Side-chain replacements in a nanobody against a hydrogenase nickel incorporation protein

The target was the hydrogenase nickel incorporation protein of Fervidicoccus fontis, or possibly one domain of it.

Target sequence: MNMHEIAIAQGIIEAIKEKAFHEKISEVKVLFGELQNIDINIVMNYVTMTLESLNIKVKLSYEIREARFKCNKCGYEWSLSDVSLSEDEREMIHFMPEAVHTVVSCPNCKSSDFEVLDGKNVMMLVR

Starting nanobody, numbered sequentially rather than by an antibody scheme: QVQLVESGGGLVQAGGSLRLSCAASGRTSTIFAFGWFRQAPGKEREFVAAINVFVGTTYYADSVKGRFTISRDNAKNTVYLQMNSLKPEDTAVYYCAAALSWDFGNRDPDDYDYWGQGTQVTVSS

Predicted complex (target, then binder):
Amino acid sequence: MNMHEIAIAQGIIEAIKEKAFHEKISEVKVLFGELQNIDINIVMNYVTMTLESLNIKVKLSYEIREARFKCNKCGYEWSLSDVSLSEDEREMIHFMPEAVHTVVSCPNCKSSDFEVLDGKNVMMLVR
Amino acid sequence: QVQLVESGGGLVQAGGSLRLSCAASGRTSTIFAFGWFRQAPGKEREFVAAINVFVGTTYYADSVKGRFTISRDNAKNTVYLQMNSLKPEDTAVYYCAAALSWDFGNRDPDDYDYWGQGTQVTVSS
């Protein structure tokens, strides 16, 4: 049982419930950051089933966001395909996406001072 | 960026069975649901069945409940429509459709983002 994915799904559901309590919402899109590599099937199964049981009628969709990085020192931009991560490092990032800053550096200048432009973790858009 | 190709249509006697297939290719990782629709001559396209790819929940038009079954093969990105106890009124072009979103049953053609070219099913009396 993937408790991490279930916790993420529960967070999405709580955010939807809070938004729906305060305003009418019609659409929810879940953005899965490539870097964290969350199991979409587990999350979307849980979210879909729970919203149906709660009779919360929103149009659901999802998207995978490519992981992209930009060095703050030299401005170099790179993607996940340019990064070599061990299984332990992947698991660390899977549970805590901020850990990427402890194991990755700019491939051009070796600076650890970079930002993740997109694709880090799970987010949602609501309308 | 999703292509859908239907197959399995043909001529069948009333009371017979057919199994339609729909192969999805391209950027299939964003698909939330598949549906089957049909259109008879002189009529509007009507909902037949839908399946949610994550939960596997299925929905059917009343006219086909108990006779038709929608299913999916996750490994092949293929969706099926098993049609049993066929009637002359089932005669139509059958369309496969894919949706990037889920709106509780996805019965509305406007819920679907991609469509196949259709396959003819003819049921003789």

Every structure and binding outcome described here came from computational prediction, and none was measured.

The first candidate carried W102L in CDR3. In the starting design, which served as the template, Trp102 formed a hydrogen bond to target Glu52 and a backbone-to-backbone hydrogen bond with target Leu60. Predicted binding under W102L was severely impaired, and the template was kept. The variant could not be placed on the target reliably, so its contacts were unknown. Leucine has the same backbone groups as tryptophan, which suggested that the loss lay in the indole ring, with its broad surface and its NH donor.

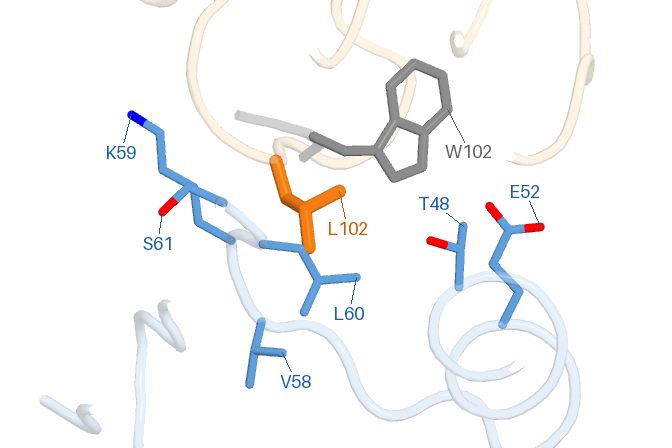
W102L laid onto the template's pose, with the old side chain in gray, the new one in orange and target residues, including Glu52 and Leu60, in blue. In every panel, a dashed line is a polar contact in that particular model; the description keeps to bonds found in a majority of the models.

S101E changed the neighboring CDR3 residue, Ser101, which rested against target Lys59. Grafting it onto the template was predicted to loosen the nanobody's grip, and it was dropped. No trustworthy bound structure emerged. A glutamate beside a lysine might have formed a salt bridge, but exposed charge pairs often gain little, and the longer side chain may not have fitted where serine did.

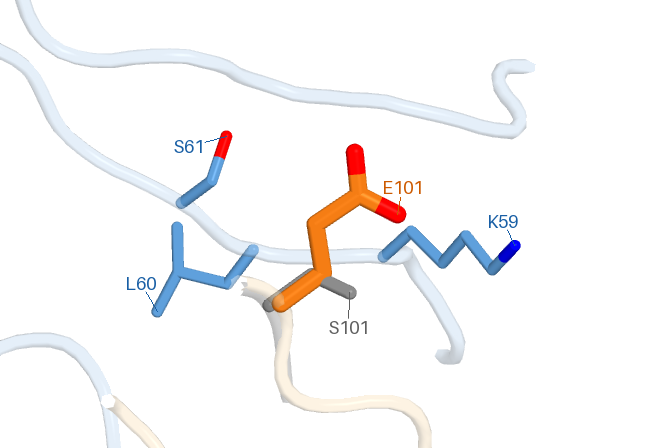
S101E with target Lys59, Leu60 and Ser61.

F104Y added a hydroxyl to Phe104 of CDR3, whose ring lay against target Glu52, Ile56 and Lys57. Relative to the template, it made the modelled interaction neither clearly stronger nor weaker, so phenylalanine stayed. Tyr104 still contacted Ile56 and Lys57 and also hydrogen-bonded to their backbone. Those bonds probably just repaid the cost of taking the polar groups out of water.

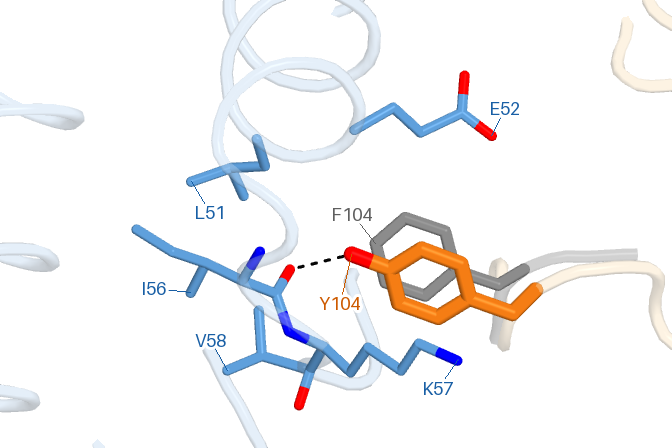
F104Y among target residues including Glu52, Ile56 and Lys57.

F32A shortened Phe32 in CDR1, which sat against target Met44, Leu60, Ser61 and Tyr62. The prediction placed this candidate far below the template, and it was discarded. Its position on the target was left uncertain. The phenyl ring had spanned a helix residue and a stretch of strand, and a methyl group presumably could not fill that largely hydrophobic space.

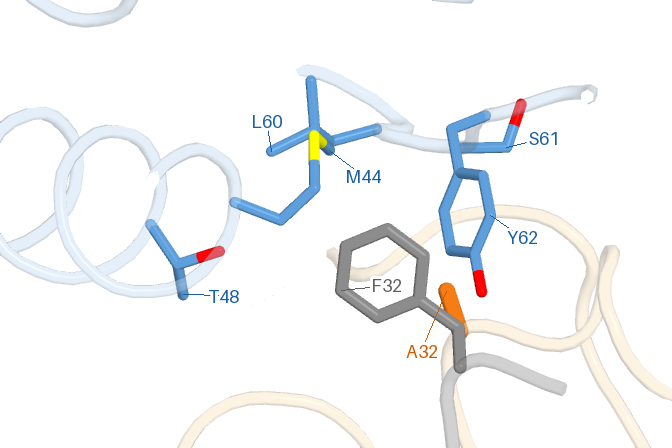
F32A with target Met44, Thr48, Leu60, Ser61 and Tyr62.

N52H replaced Asn52 in CDR2, a residue that only grazed target Thr48. The binder with N52H was predicted to underperform the template by a wide margin, so asparagine was retained. There was no dependable model of the complex, and the faint original contact did not explain so large a loss. Asparagine may have supported the shape of the loop, or the space may have been too tight for a ring.

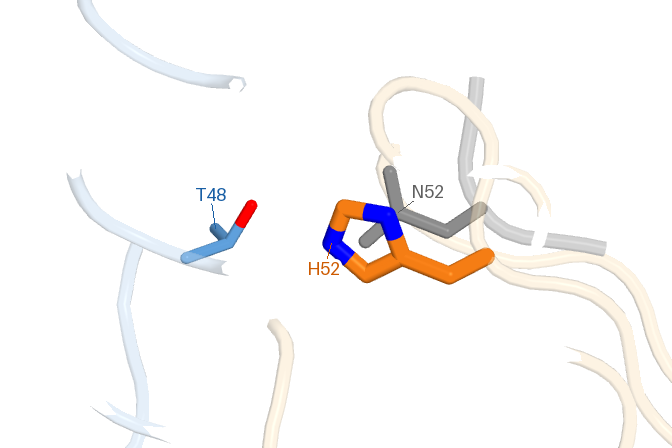
N52H beside target Thr48.

S101L put a branched hydrocarbon in place of the CDR3 serine that touched target Lys59. Computed binding under this replacement was greatly impaired, and the template stood. No bound arrangement could be assigned with confidence. Since both a charged and a hydrophobic side chain had lost ground here, the simplest inference was that the position favored something as small as serine.

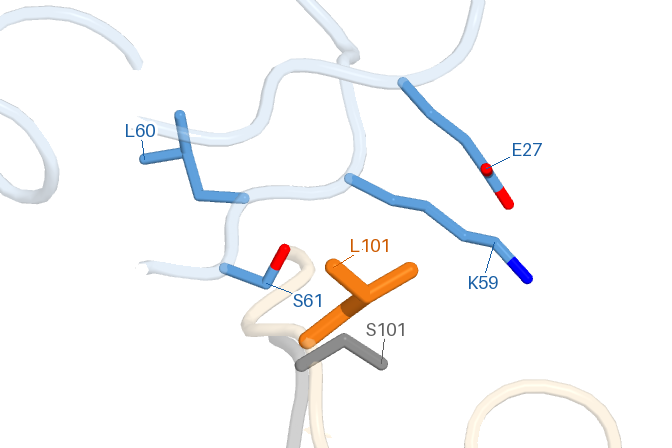
S101L with target Glu27, Lys59, Leu60 and Ser61.

W102F exchanged one aromatic residue for another at the CDR3 position that hydrogen-bonded to target Glu52 and paired with the backbone of target Leu60. Putting it into the template sharply loosened the predicted grip, and tryptophan stayed. The variant had no well-defined placement on the target. Taken with the leucine result, this implied that neither hydrophobicity nor aromaticity was enough. The size, shape or NH group of the indole probably mattered, although these replacements could not tell them apart.

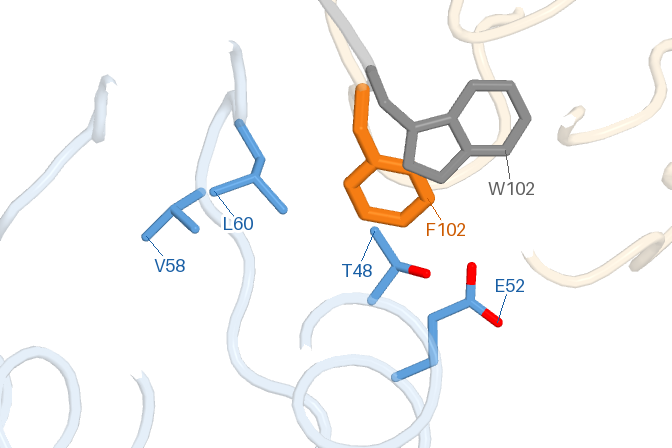
W102F with target Thr48, Glu52, Val58 and Leu60.

F104V swapped the CDR3 ring lying on target Glu52, Ile56 and Lys57 for a compact aliphatic group. Compared with the template, it made the predicted interaction much weaker and was not kept. No reliable contacts could be read for Val104. Valine is short and branches close to the backbone, so it probably could not reach the surface that phenylalanine and tyrosine had both covered.

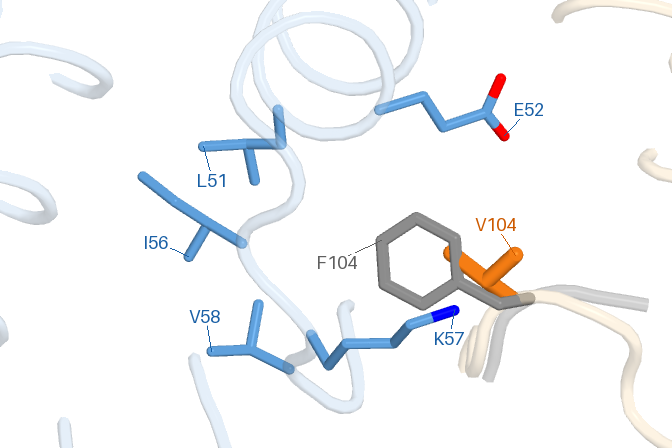
F104V with target Leu51, Glu52, Ile56, Lys57 and Val58.

F104I placed isoleucine, one carbon larger than valine, at the same site facing target Glu52, Ile56 and Lys57. The calculation ranked it far beneath the template, which again remained in place. This complex was also too uncertain to interpret. With tyrosine tolerated and both beta-branched residues disfavored, the position appeared to need the reach and flat face of an aromatic ring, though branching might also have distorted the loop.

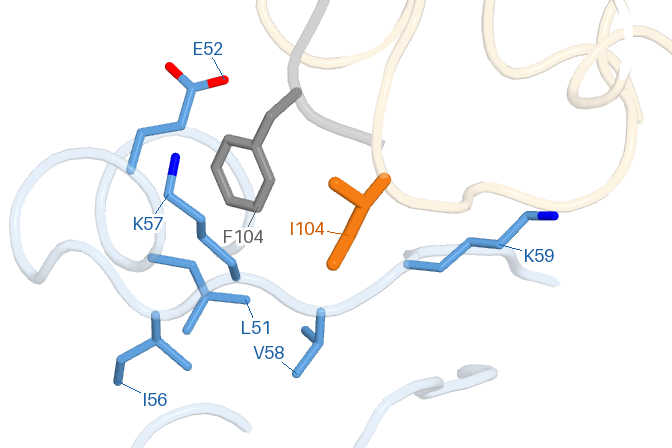
F104I laid onto the template's pose, near target residues including Glu52, Ile56 and Lys57.

D111E lengthened Asp111, a CDR3 residue in marginal contact with target Lys59. The resulting binder roughly matched the template in predicted binding, and the replacement was not adopted. Glu111 made no consistent contact with the target. The position seemed peripheral enough that the length of its acidic side chain mattered little.

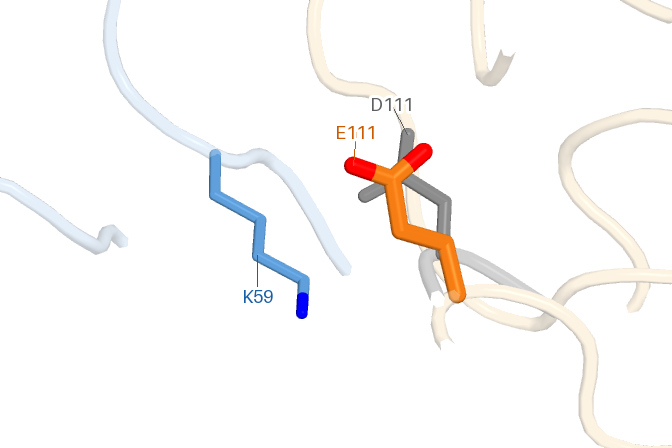
D111E and target Lys59.

V55P altered Val55 in CDR2, which leaned on Thr48 and Met49 of the target helix. Binding under V55P was expected to be badly impaired, so it was set aside. The prediction gave no credible docking arrangement. Proline restricts the backbone and removes its NH, which may have bent the loop and displaced the adjacent binder Phe54, a residue in broad contact with the target.

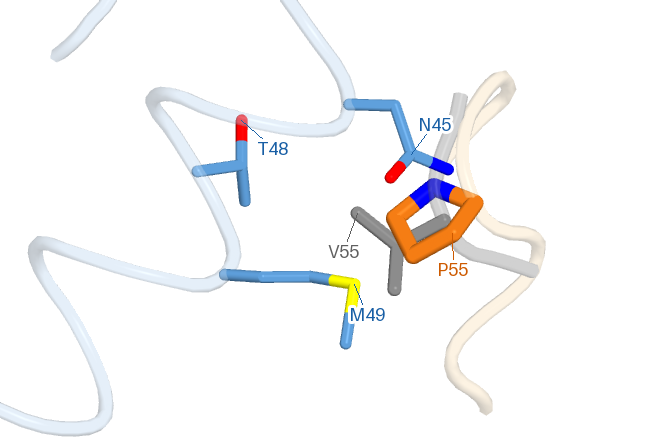
V55P laid onto the template's pose, with target Asn45, Thr48 and Met49.

I31L replaced Ile31 in CDR1, which only brushed target Tyr62, with its isomer. Grafting I31L onto the template improved its predicted grip, and this candidate became the new template. Leu31 touched Tyr62 just as lightly, so the contacts did not account for the gain. Moving the branch point away from the backbone may have let CDR1 settle more comfortably around binder Phe32.

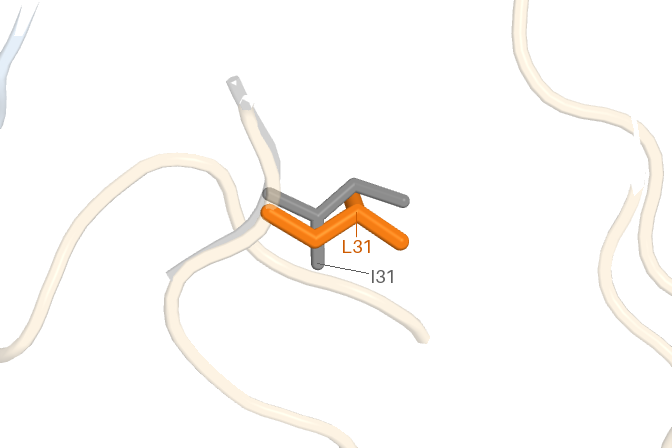
I31L, with no target residue close enough to be drawn.

T30G, made on the template carrying I31L, removed the side chain of CDR1 Thr30, another residue at the fringe of target Tyr62. Relative to that template, it made the computed interaction stronger and was carried forward. Gly30 formed a backbone hydrogen bond to Tyr62, while the one from the backbone of binder Ser29 disappeared. Glycine allows backbone angles that threonine resists, so the loop could plausibly engage the tyrosine with less strain.

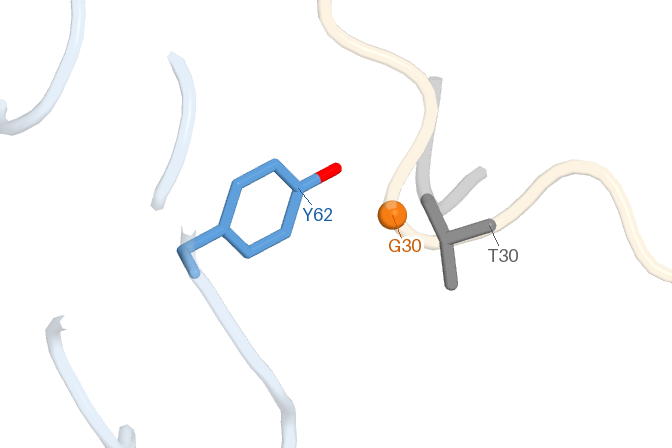
T30G beside target Tyr62.

V55S was made on the T30G/I31L template, where Val55 of CDR2 contacted target Asn45, Thr48 and Met49. The prediction placed it above the template, and it too was adopted. Ser55 still lay against Thr48 and Met49. Elsewhere, binder Phe104 gained contact with target Leu60, binder Phe54 lost its backbone hydrogen bond to target Asn45, and binder Asp103 came away from target Lys59. A small residue without proline's backbone constraint may have let the nanobody seat itself a little differently, with benefits that outweighed the lost contacts.

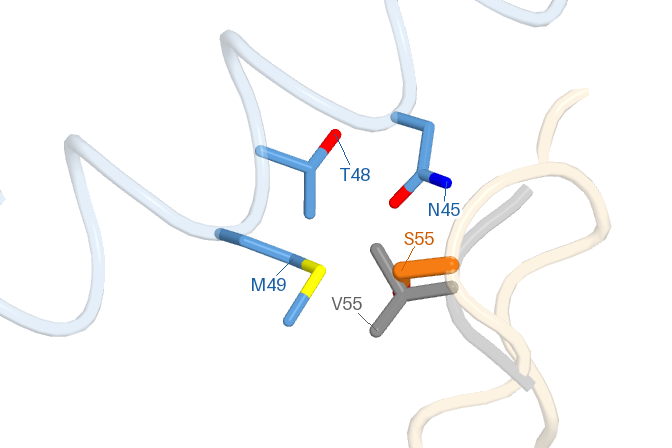
V55S with target Asn45, Thr48 and Met49.

N52H was then tried on the T30G/I31L/V55S template, in which Asn52 of CDR2 still scarcely reached target Thr48. This binder was predicted to fall far short of the template and was rejected. His52 pressed against Thr48 and hydrogen-bonded to it. Binder Trp102 recovered a hydrogen bond to target Glu52 that the template by then lacked, and binder Asp103 and Phe104 picked up target Lys59 and Lys57, respectively. However, binder Ser55 lost Thr48, and Phe104 lost target Leu60. Histidine had now fared poorly in two backgrounds, perhaps because its ring pushed CDR2 out of position. The added hydrogen bonds evidently did not compensate.

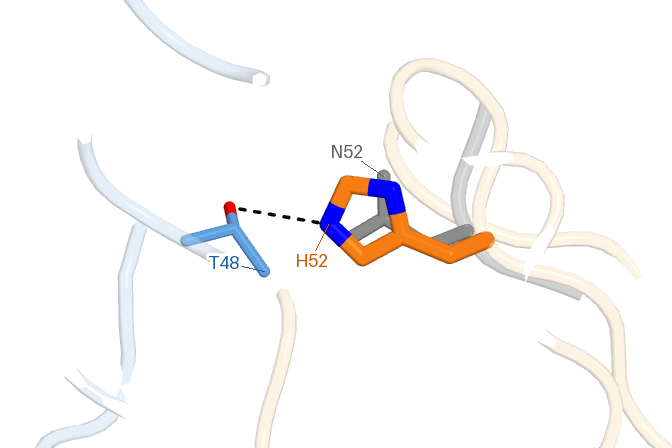
N52H on the updated template, beside target Thr48.

S55R introduced a long, positively charged side chain where Ser55 of CDR2 met target Thr48 and Met49. Modelled binding under S55R was impaired, and serine was kept. Arg55 preserved both contacts and formed a salt bridge with target Glu52, while binder Phe54 regained its backbone hydrogen bond to target Asn45. The contacts alone therefore did not explain the decline. Ordering and desolvating the arginine may have cost more than the salt bridge returned, or its bulk may have undone the seating that serine allowed.

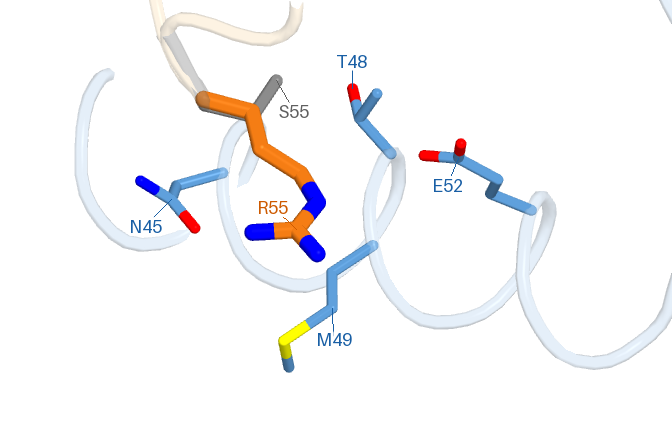
S55R with target Asn45, Thr48, Met49 and Glu52.

The best design overall was T30G/I31L/V55S. It was predicted to bind far better than the starting nanobody, and its interface was modelled with confidence.

Final sequence: QVQLVESGGGLVQAGGSLRLSCAASGRTSGLFAFGWFRQAPGKEREFVAAINVFSGTTYYADSVKGRFTISRDNAKNTVYLQMNSLKPEDTAVYYCAAALSWDFGNRDPDDYDYWGQGTQVTVSS

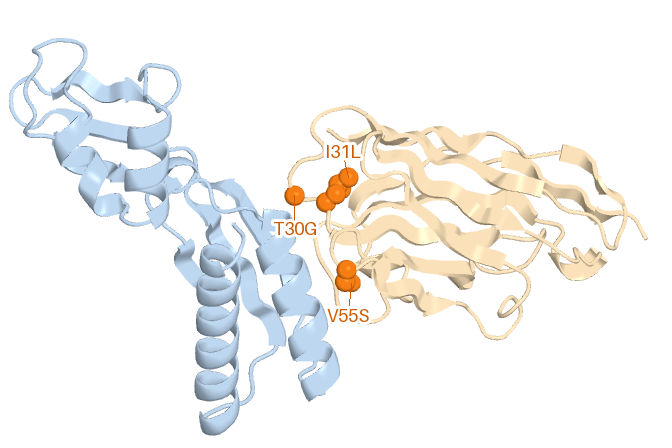
The whole final complex, with the target in pale blue, the binder in pale orange and the T30G/I31L/V55S replacements as orange spheres.

The predictions favored a binder that laid large aromatic side chains across the target's helical surface from Ile40 to Glu52 and its strand from Lys59 to Tyr62. Binder Phe32 bridged target Met44 and the strand, and alanine could not replace it. Binder Trp102 paired with the backbone of target Leu60, and neither leucine nor phenylalanine could stand in for it. Its hydrogen bond to target Glu52 was absent from the final model, where binder Tyr59 bonded to that glutamate. Binder Phe104 ended up against target Thr48, Leu51, Glu52 and Leu60, and in the starting background tyrosine had matched it while valine and isoleucine had not. Binder Phe54 covered target Ile40, Asn41, Met44, Asn45 and Tyr62, but it was never replaced, so its importance was inferred from contacts alone.

Around those rings, the predictions mostly favored small or less restrictive binder residues: glycine at 30 and leucine at 31 near target Tyr62, asparagine at 52 and serine at 55 near target Thr48, and serine at 101 against target Lys59. They disfavored shrinking the aromatic side chains at 32, 102 or 104, enlarging the residues at 52 or 101, and putting proline or arginine at 55. An extra hydrogen bond or salt bridge was not in itself a reason to expect tighter binding to this target.